Client: How does a nanobody grip a surface where oily side chains lie among charged ones, and covering a charge means stripping away its water? My target is an antibiotic biosynthesis monooxygenase from Pseudomonadota.

Target sequence: MIHAHPGRQEDAFQAIQEVVHYVARTKPGFLWSNLAKSTDGKTVVNIEAISGAGKVDEFFSDPVFVEKFRKLDAVSTSEFHTYQVDDLVLPGLPAA

Starting nanobody: EVQLVESGGGLVQAGGSLRLSCVASGIKLSDDFAAWYRQPPGNERDWVATIFRNFTFFADSVKGRFTVSRDNAKNTLYLQMNSLEPEDTATYYCWDDEDNIWGQGTLVTVSS

The two are predicted to dock like this:
Amino acid sequence: MIHAHPGRQEDAFQAIQEVVHYVARTKPGFLWSNLAKSTDGKTVVNIEAISGAGKVDEFFSDPVFVEKFRKLDAVSTSEFHTYQVDDLVLPGLPAA
Amino acid sequence: EVQLVESGGGLVQAGGSLRLSCVASGIKLSDDFAAWYRQPPGNERDWVATIFRNFTFFADSVKGRFTVSRDNAKNTLYLQMNSLEPEDTATYYCWDDEDNIWGQGTLVTVSS
């Protein structure tokens, strides 16, 4: 979850987008990401899927990643959590 | 003058503990990113740990055994190393992202 500074949502979005595209090009285990801006202009969400070969902690060993992340941090405050996927609901799937 | 000085290294037996310090002068350690690296004898420098604000990140080889902390009042980065193994033998360096500078290193030798 990325809390953009007031008026800085687009800057925060572009900054996290640059980070995620770099990760997608360079890091093992990247599967996909969904980047979204809140409609109230305040937040950006990056939901990133990483396989078992992906080691998110090791991203912070890479100075290029760190510099891109600093650009994000200049315009926002970030929270990150690792989640276990418990359910995926799609149209037309049988109800359990 | 900008300087990072590591200290606290030495000879320790396997299973032992050491606490490394990195004191910065001429700069303020980054509130955002600071890190520890190590260079085993005859090998390339490997990442050990990163601290970013109140988050910490570790290489798999040290996760659960090492912790990292920062004292902004003392402009000092710490690495607490527990359950040391001979493979942890290396020269340990601190690194500050802001100026991309390194210290001279402190040698840690872990005997079996």

Consultant: The site spans helix, strand and loop, so both shape and chemistry matter. All structures and effects here come from comparing computer models, not from measurement. Residues are numbered sequentially along each chain, without an antibody scheme.

Client: What does F55Y, in the binder's CDR2 loop, do?

Consultant: Phe55 has no assignable contacts, since the starting nanobody cannot be placed reliably. The candidate ranks better and becomes the running best. Tyr55 rests against target Phe69 and Phe80 and hydrogen-bonds to the Ser78 backbone, so its hydroxyl probably helps orient the ring.

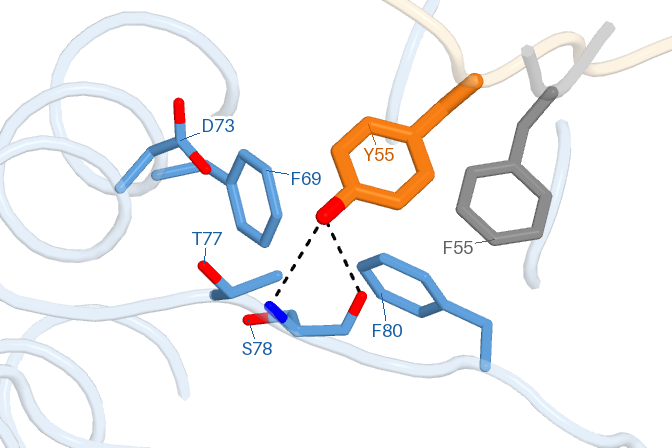
F55Y near target Phe69, Ser78 and Phe80, with the old side chain gray, the new orange and target residues blue. Here and below, any dashes link polar atoms that lie close in one sampled model; the description keeps to bonds found in a majority of the models.

Client: What about F33L in CDR1, with F57L and F58Q in CDR2?

Consultant: Binder Phe33 touches target Pro63 and Val66, binder Phe57 meets target Asp57 and Phe60, and binder Phe58 hydrogen-bonds through its backbone to that aspartate. Computed binding drops sharply. No dependable complex emerges; losing three rings may remove too much nonpolar surface.

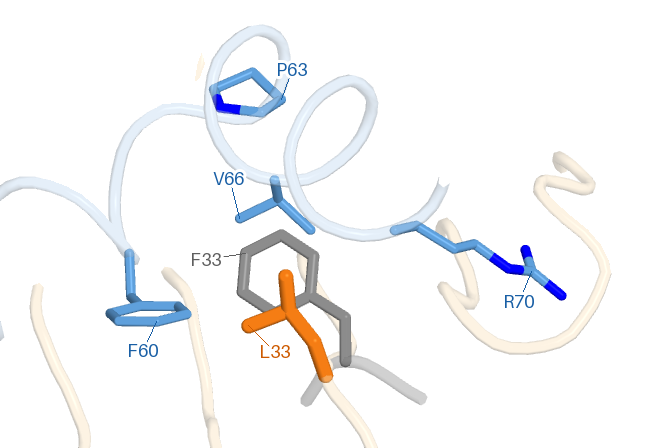
F33L beside target Phe60, Pro63, Val66 and Arg70.

Client: And D97A in CDR3, where the aspartate forms a salt bridge with target Arg70?

Consultant: It is predicted to be beneficial, and we keep it. Ala97 only grazes target Val66 and Arg70, but binder Asp32 now lies against Arg70, and Phe33 reaches target Phe69 and Arg70. An exposed salt bridge may be worth less than this closer fit.

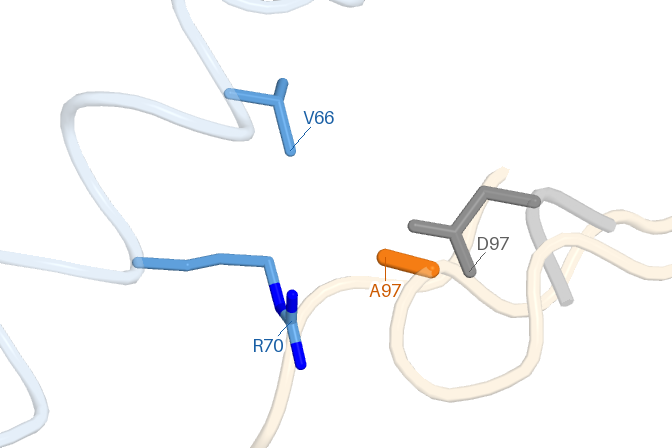
D97A with target Val66 and Arg70.

Client: Suppose we make F33I, replacing the ring against target Phe60, Val66, Phe69 and Arg70.

Consultant: That ranks far worse. Ile33 retains only Val66 and Arg70, and binder Asp32 stops leaning on Arg70. In this setting, the smaller side chain seems unable to reach the target's phenylalanines.

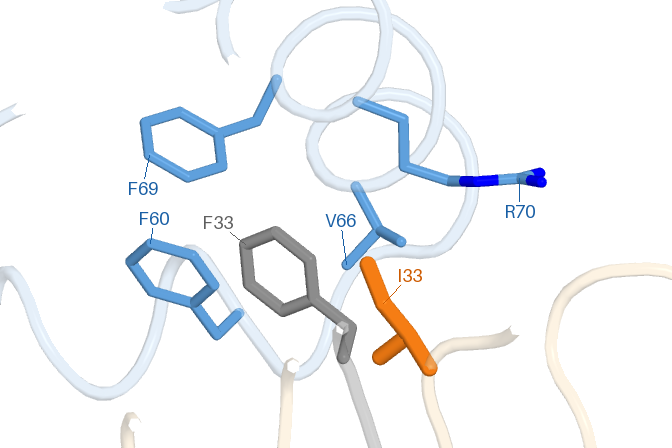
F33I among target Phe60, Val66, Phe69 and Arg70.

Client: How does F52Y fare? That CDR2 ring sits against target Phe69, Asp73 and Phe80.

Consultant: It is predicted to be neutral, so Phe52 stays. Tyrosine preserves those contacts and hydrogen-bonds to Asp73, but binder Arg53 loses its salt bridge to that residue. The gain and loss may cancel.

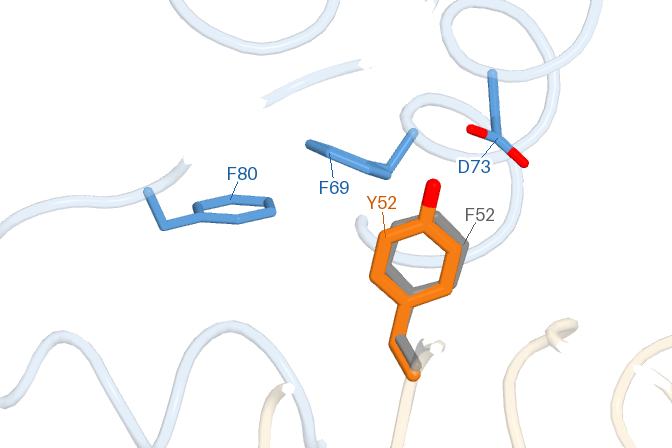
F52Y with target Phe69, Asp73 and Phe80.

Client: What if F33V comes with A97V and E98P?

Consultant: Binder Phe33 covers the nonpolar patch around target Phe69, while Ala97 brushes target Val66 and Arg70, and Glu98 skims Arg70. The candidate is much less likely to bind, by the model. Its placement is uncertain; valine might underfill the patch, or proline might distort CDR3.

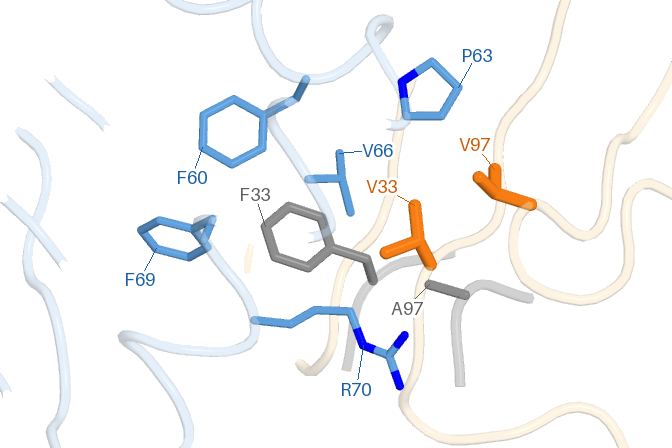
F33V and A97V near target Val66, Phe69 and Arg70.

Client: Take F33I, F52Y and F58Y together.

Consultant: Binder Phe33 and Phe52 both touch target Phe69, and Phe58 makes its backbone bond to target Asp57. This combination is predicted to bind better and becomes the running best. Ile33 now reaches Phe69 as well as Val66 and Arg70. Tyr52 hydrogen-bonds to target Asp73 and the Ser78 backbone, Tyr58 keeps the backbone bond, and binder Phe57 gains target Phe80. Neither F33I nor F52Y helps alone, so the set may seat the loops differently, with no single replacement clearly responsible.

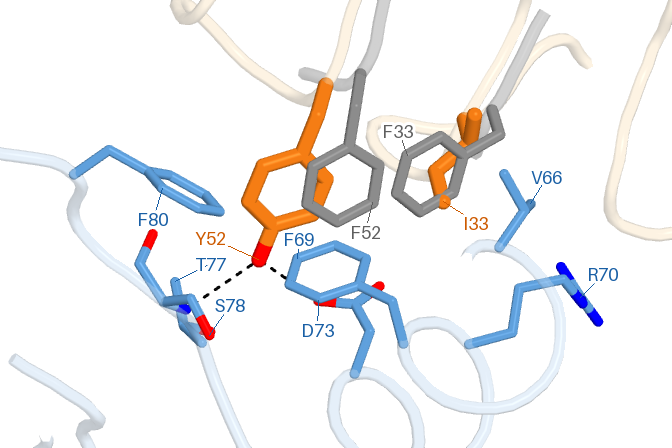
F52Y and F33I with target Val66, Phe69, Asp73 and Ser78.

Client: What comes of I33M, Y52W and F57Y?

Consultant: Binder Ile33 and Tyr52 share target Phe69, while Phe57 lies on target Asp57, Phe60 and Phe80. The set is predicted to be strongly deleterious. The model finds no convincing arrangement, perhaps because longer side chains crowd this patch.

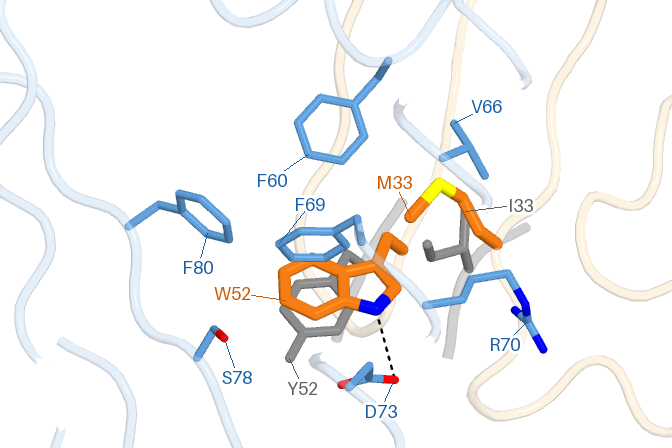
Y52W and I33M near target Phe60, Phe69 and Asp73.

Client: And Y52F, R53A and Y58E?

Consultant: Binder Tyr52 bonds to target Asp73 and Ser78, Arg53 pairs with Asp73 and touches Thr77, and Tyr58 holds target Asp57 by its backbone. Computed binding falls steeply, leaving no trustworthy contacts. Two partners of Asp73 disappear, and the added glutamate may be repelled by Asp57.

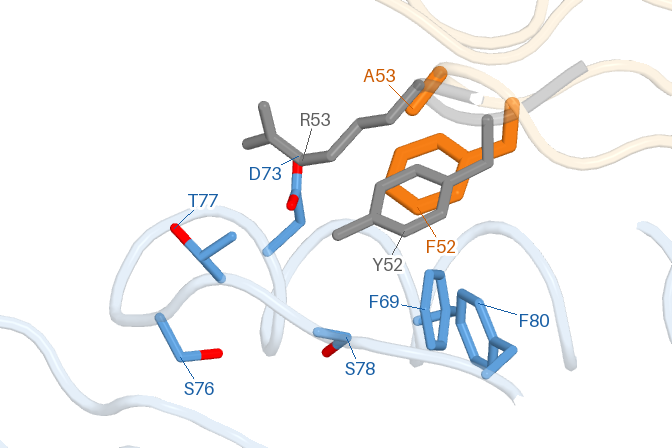
Y52F and R53A near target Asp73, Thr77 and Ser78.

Client: Consider Y52T, R53L and E98N, where binder Tyr52 and Arg53 engage target Asp73 and Glu98 rests on target Arg70.

Consultant: This ranks much worse, and the nanobody has no settled position. Threonine probably cannot reach as tyrosine does, and leucine offers no charge to Asp73, though their effects cannot be separated.

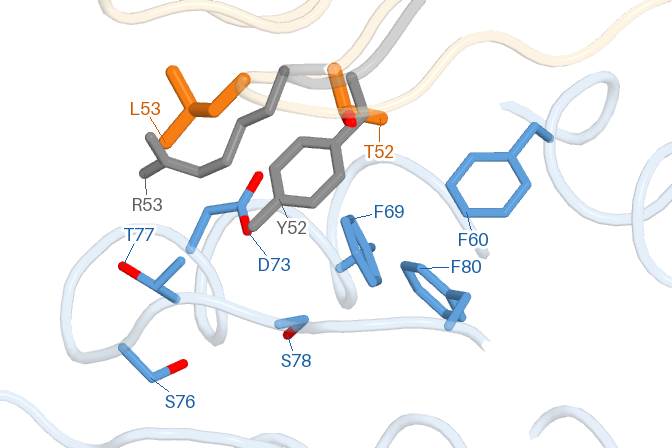
Y52T and R53L near target Phe69, Asp73 and Phe80.

Client: How about I33L, Y52F and F57Y? Those binder positions touch the cluster of target Phe60, Phe69 and Phe80.

Consultant: The candidate is predicted to bind far worse, without a credible complex. Even similar side chains change the fit: a shifted branch, a lost hydroxyl or a hydroxyl added beside nonpolar rings could each contribute.

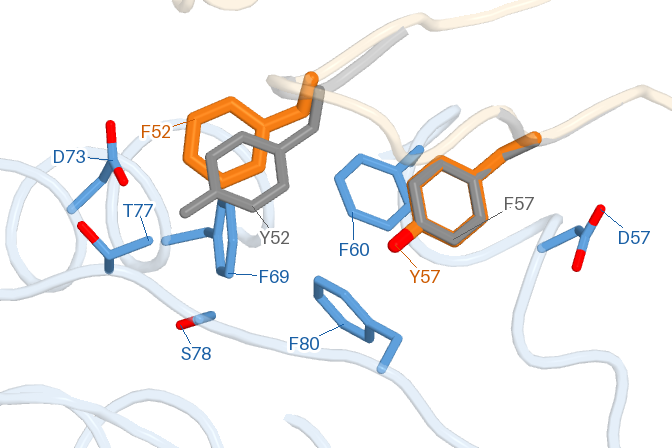
Y52F and F57Y overlaid on the earlier design's complex, near target Asp57, Phe60 and Phe69.

Client: What does Y52W do alone? The tyrosine contacts target Phe69, Asp73, Ser78 and Phe80.

Consultant: Computed binding goes down. Trp52 still hydrogen-bonds to Asp73 but loses Phe80 and the Ser78 backbone bond. New bonds from binder Tyr37 and Thr50 to the target backbone apparently do not compensate, suggesting tyrosine's shape fits better.

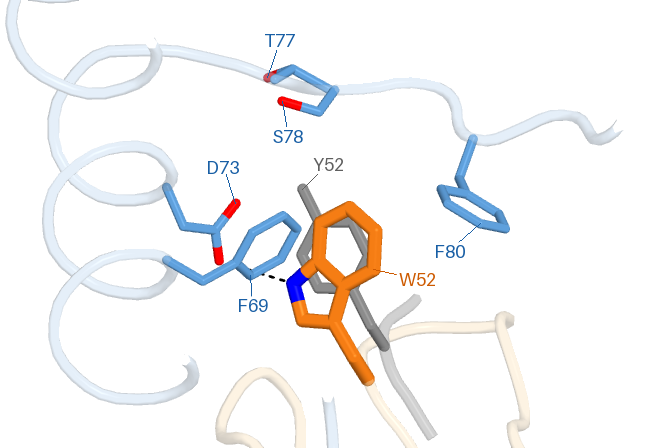
Y52W with target Phe69, Asp73, Ser78 and Phe80.

Client: Suppose I33N, Y52R and F57H replace the binder residues lying on target Val66, Phe69 and Phe60.

Consultant: The model makes binding far less likely and cannot position the nanobody reliably. Polar or charged groups would probably pay heavily for leaving water to cover this oily surface.

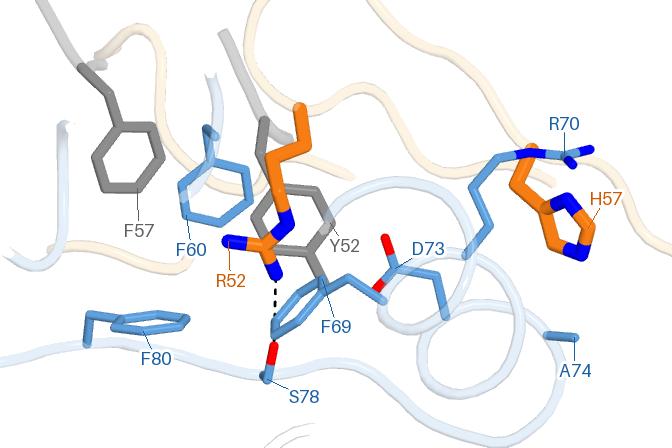
Y52R and F57H near target Phe60, Phe69 and Phe80.

Client: What happens with D32N, A59E and E98Y?

Consultant: Binder Asp32 has a salt bridge with target Arg70, Ala59 grazes target Glu58, and Glu98 rests on Arg70. The candidate ranks better, and all three carry forward. Tyr98 lies against Arg70 and hydrogen-bonds to target Asp73, while Asn32 and Glu59 make no consistent contact. A ring beside arginine is plausibly favorable, but its contribution is not isolated.

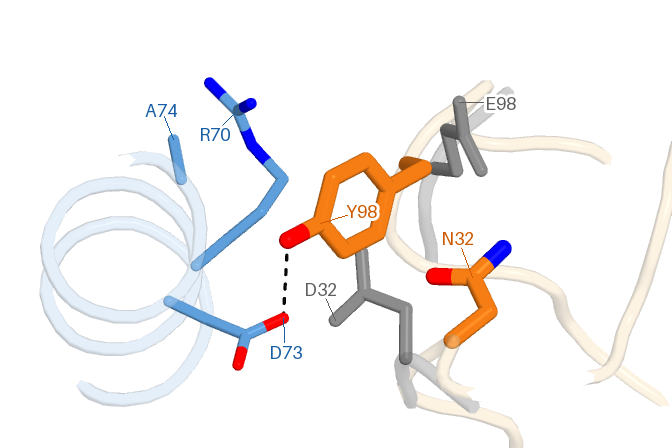
E98Y and D32N with target Arg70, Asp73 and Ala74.

Client: And K28T, D31R and N54G? Of those binder residues, only Asp31 brushes the target, at Asp73.

Consultant: Computed binding is essentially unchanged, so the running best stands. None of the new residues holds a steady contact, which may explain the indifference.

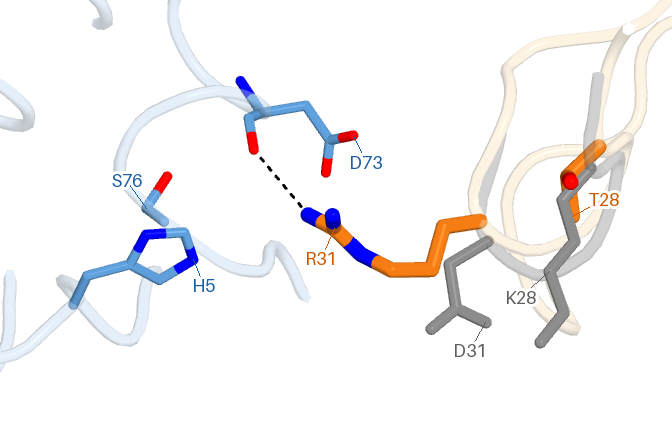
D31R and K28T with target His5, Asp73 and Ser76.

Client: What about Y55R, F57L and Y98K?

Consultant: Binder Tyr55 lies on target Glu79 and Phe80, Phe57 on target Asp57, Phe60 and Phe80, and Tyr98 on Arg70. The set is predicted to be severely deleterious, with no dependable structure. Losing the rings probably weakens packing, and lysine could be repelled by Arg70.

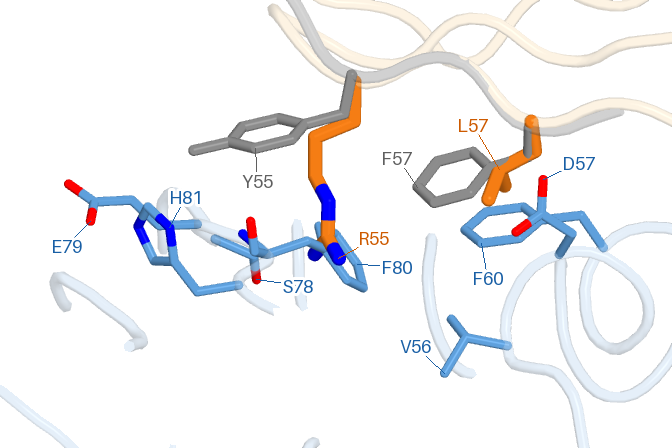
Y55R and F57L overlaid on the earlier design's complex, near target Phe60, Glu79 and Phe80.

Client: Take K28T and D31R with A34L. Binder Lys28 and Ala34 have no regular target partner, and Asp31 only skims Asp73.

Consultant: Computed binding goes up, making this the running best. None of the three touches the target steadily, although binder Arg53 gains a hydrogen bond to target Thr77. Since the other two are neutral alongside N54G, Leu34 may be helping from within the nanobody, but direct contacts do not explain the gain.

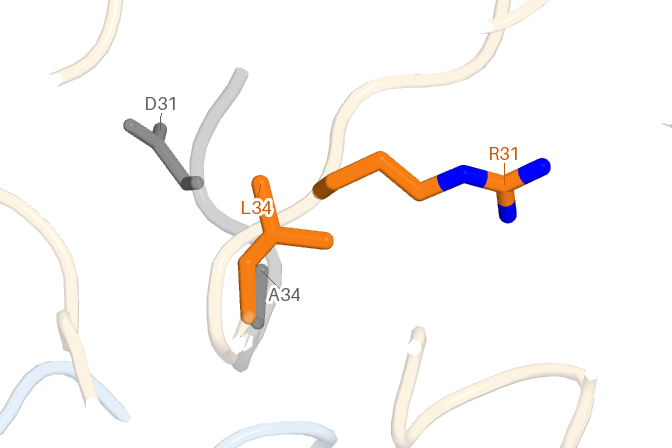
D31R and A34L with the old binder overlaid on the new complex, and no target residue near enough to draw.

Client: How do S30G, Y52F and Y55E fare?

Consultant: Binder Ser30 has no lasting contact, Tyr52 bonds to target Asp73 and Ser78, and Tyr55 covers target Glu79 and Phe80. This ranks far worse, and no reliable placement remains. Phe52 lacks the bonding hydroxyl, and Glu55 would put like charge beside Glu79; either could matter.

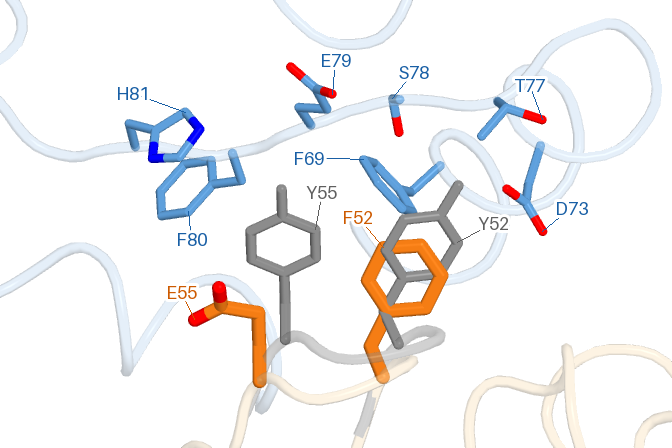
Y52F and Y55E near target Asp73, Ser78, Glu79 and Phe80.

Client: Which design comes out best overall?

Consultant: The one that adds K28T, D31R and A34L to the earlier retained replacements. It ranks far better than the start, and its interface is predicted with confidence.

Final sequence: EVQLVESGGGLVQAGGSLRLSCVASGITLSRNILAWYRQPPGNERDWVATIYRNYTFYEDSVKGRFTVSRDNAKNTLYLQMNSLEPEDTATYYCWDAYDNIWGQGTLVTVSS

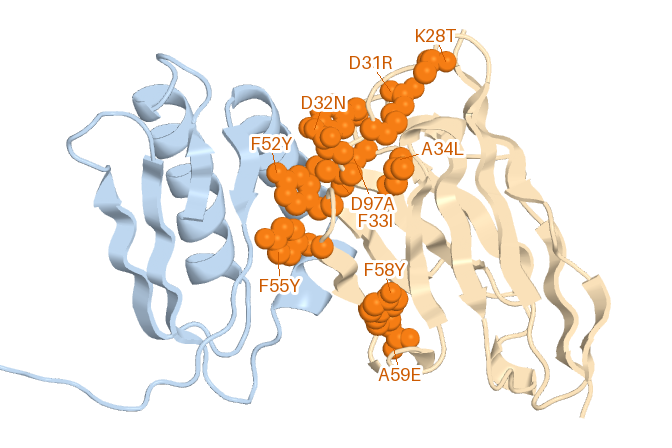
The final complex, with the target pale blue, the binder pale orange and side chains differing from the start as orange spheres.

Client: So what does this target want from a binder?

Consultant: The predictions favor nonpolar cover for target Phe60, Phe69 and Phe80, supplied by binder Tyr52, Tyr55, Phe57 and framework Trp47. Binder Ile33 also meets Phe69, though it is favored only in combination, and Trp95 covers target Val66.

Around that core, they favor polar partners for target Asp73: binder Arg53, the hydroxyls of Tyr52 and Tyr98, and, in the final model, Asn32. Tyr52 also bonds to the target's strand backbone at Ser78. Near target Arg70, small Ala97 and aromatic Tyr98 feature in better-ranked designs than the original acids. Framework Asp60 and Lys63 form salt bridges with target Lys55 and Asp57, respectively.

The predictions disfavor tryptophan at binder position 52, and combinations that strip rings from positions 52, 55 and 57, put charges there or remove Arg53. Most of those warnings come from grouped replacements, so they apply more firmly to the sets than to any one residue.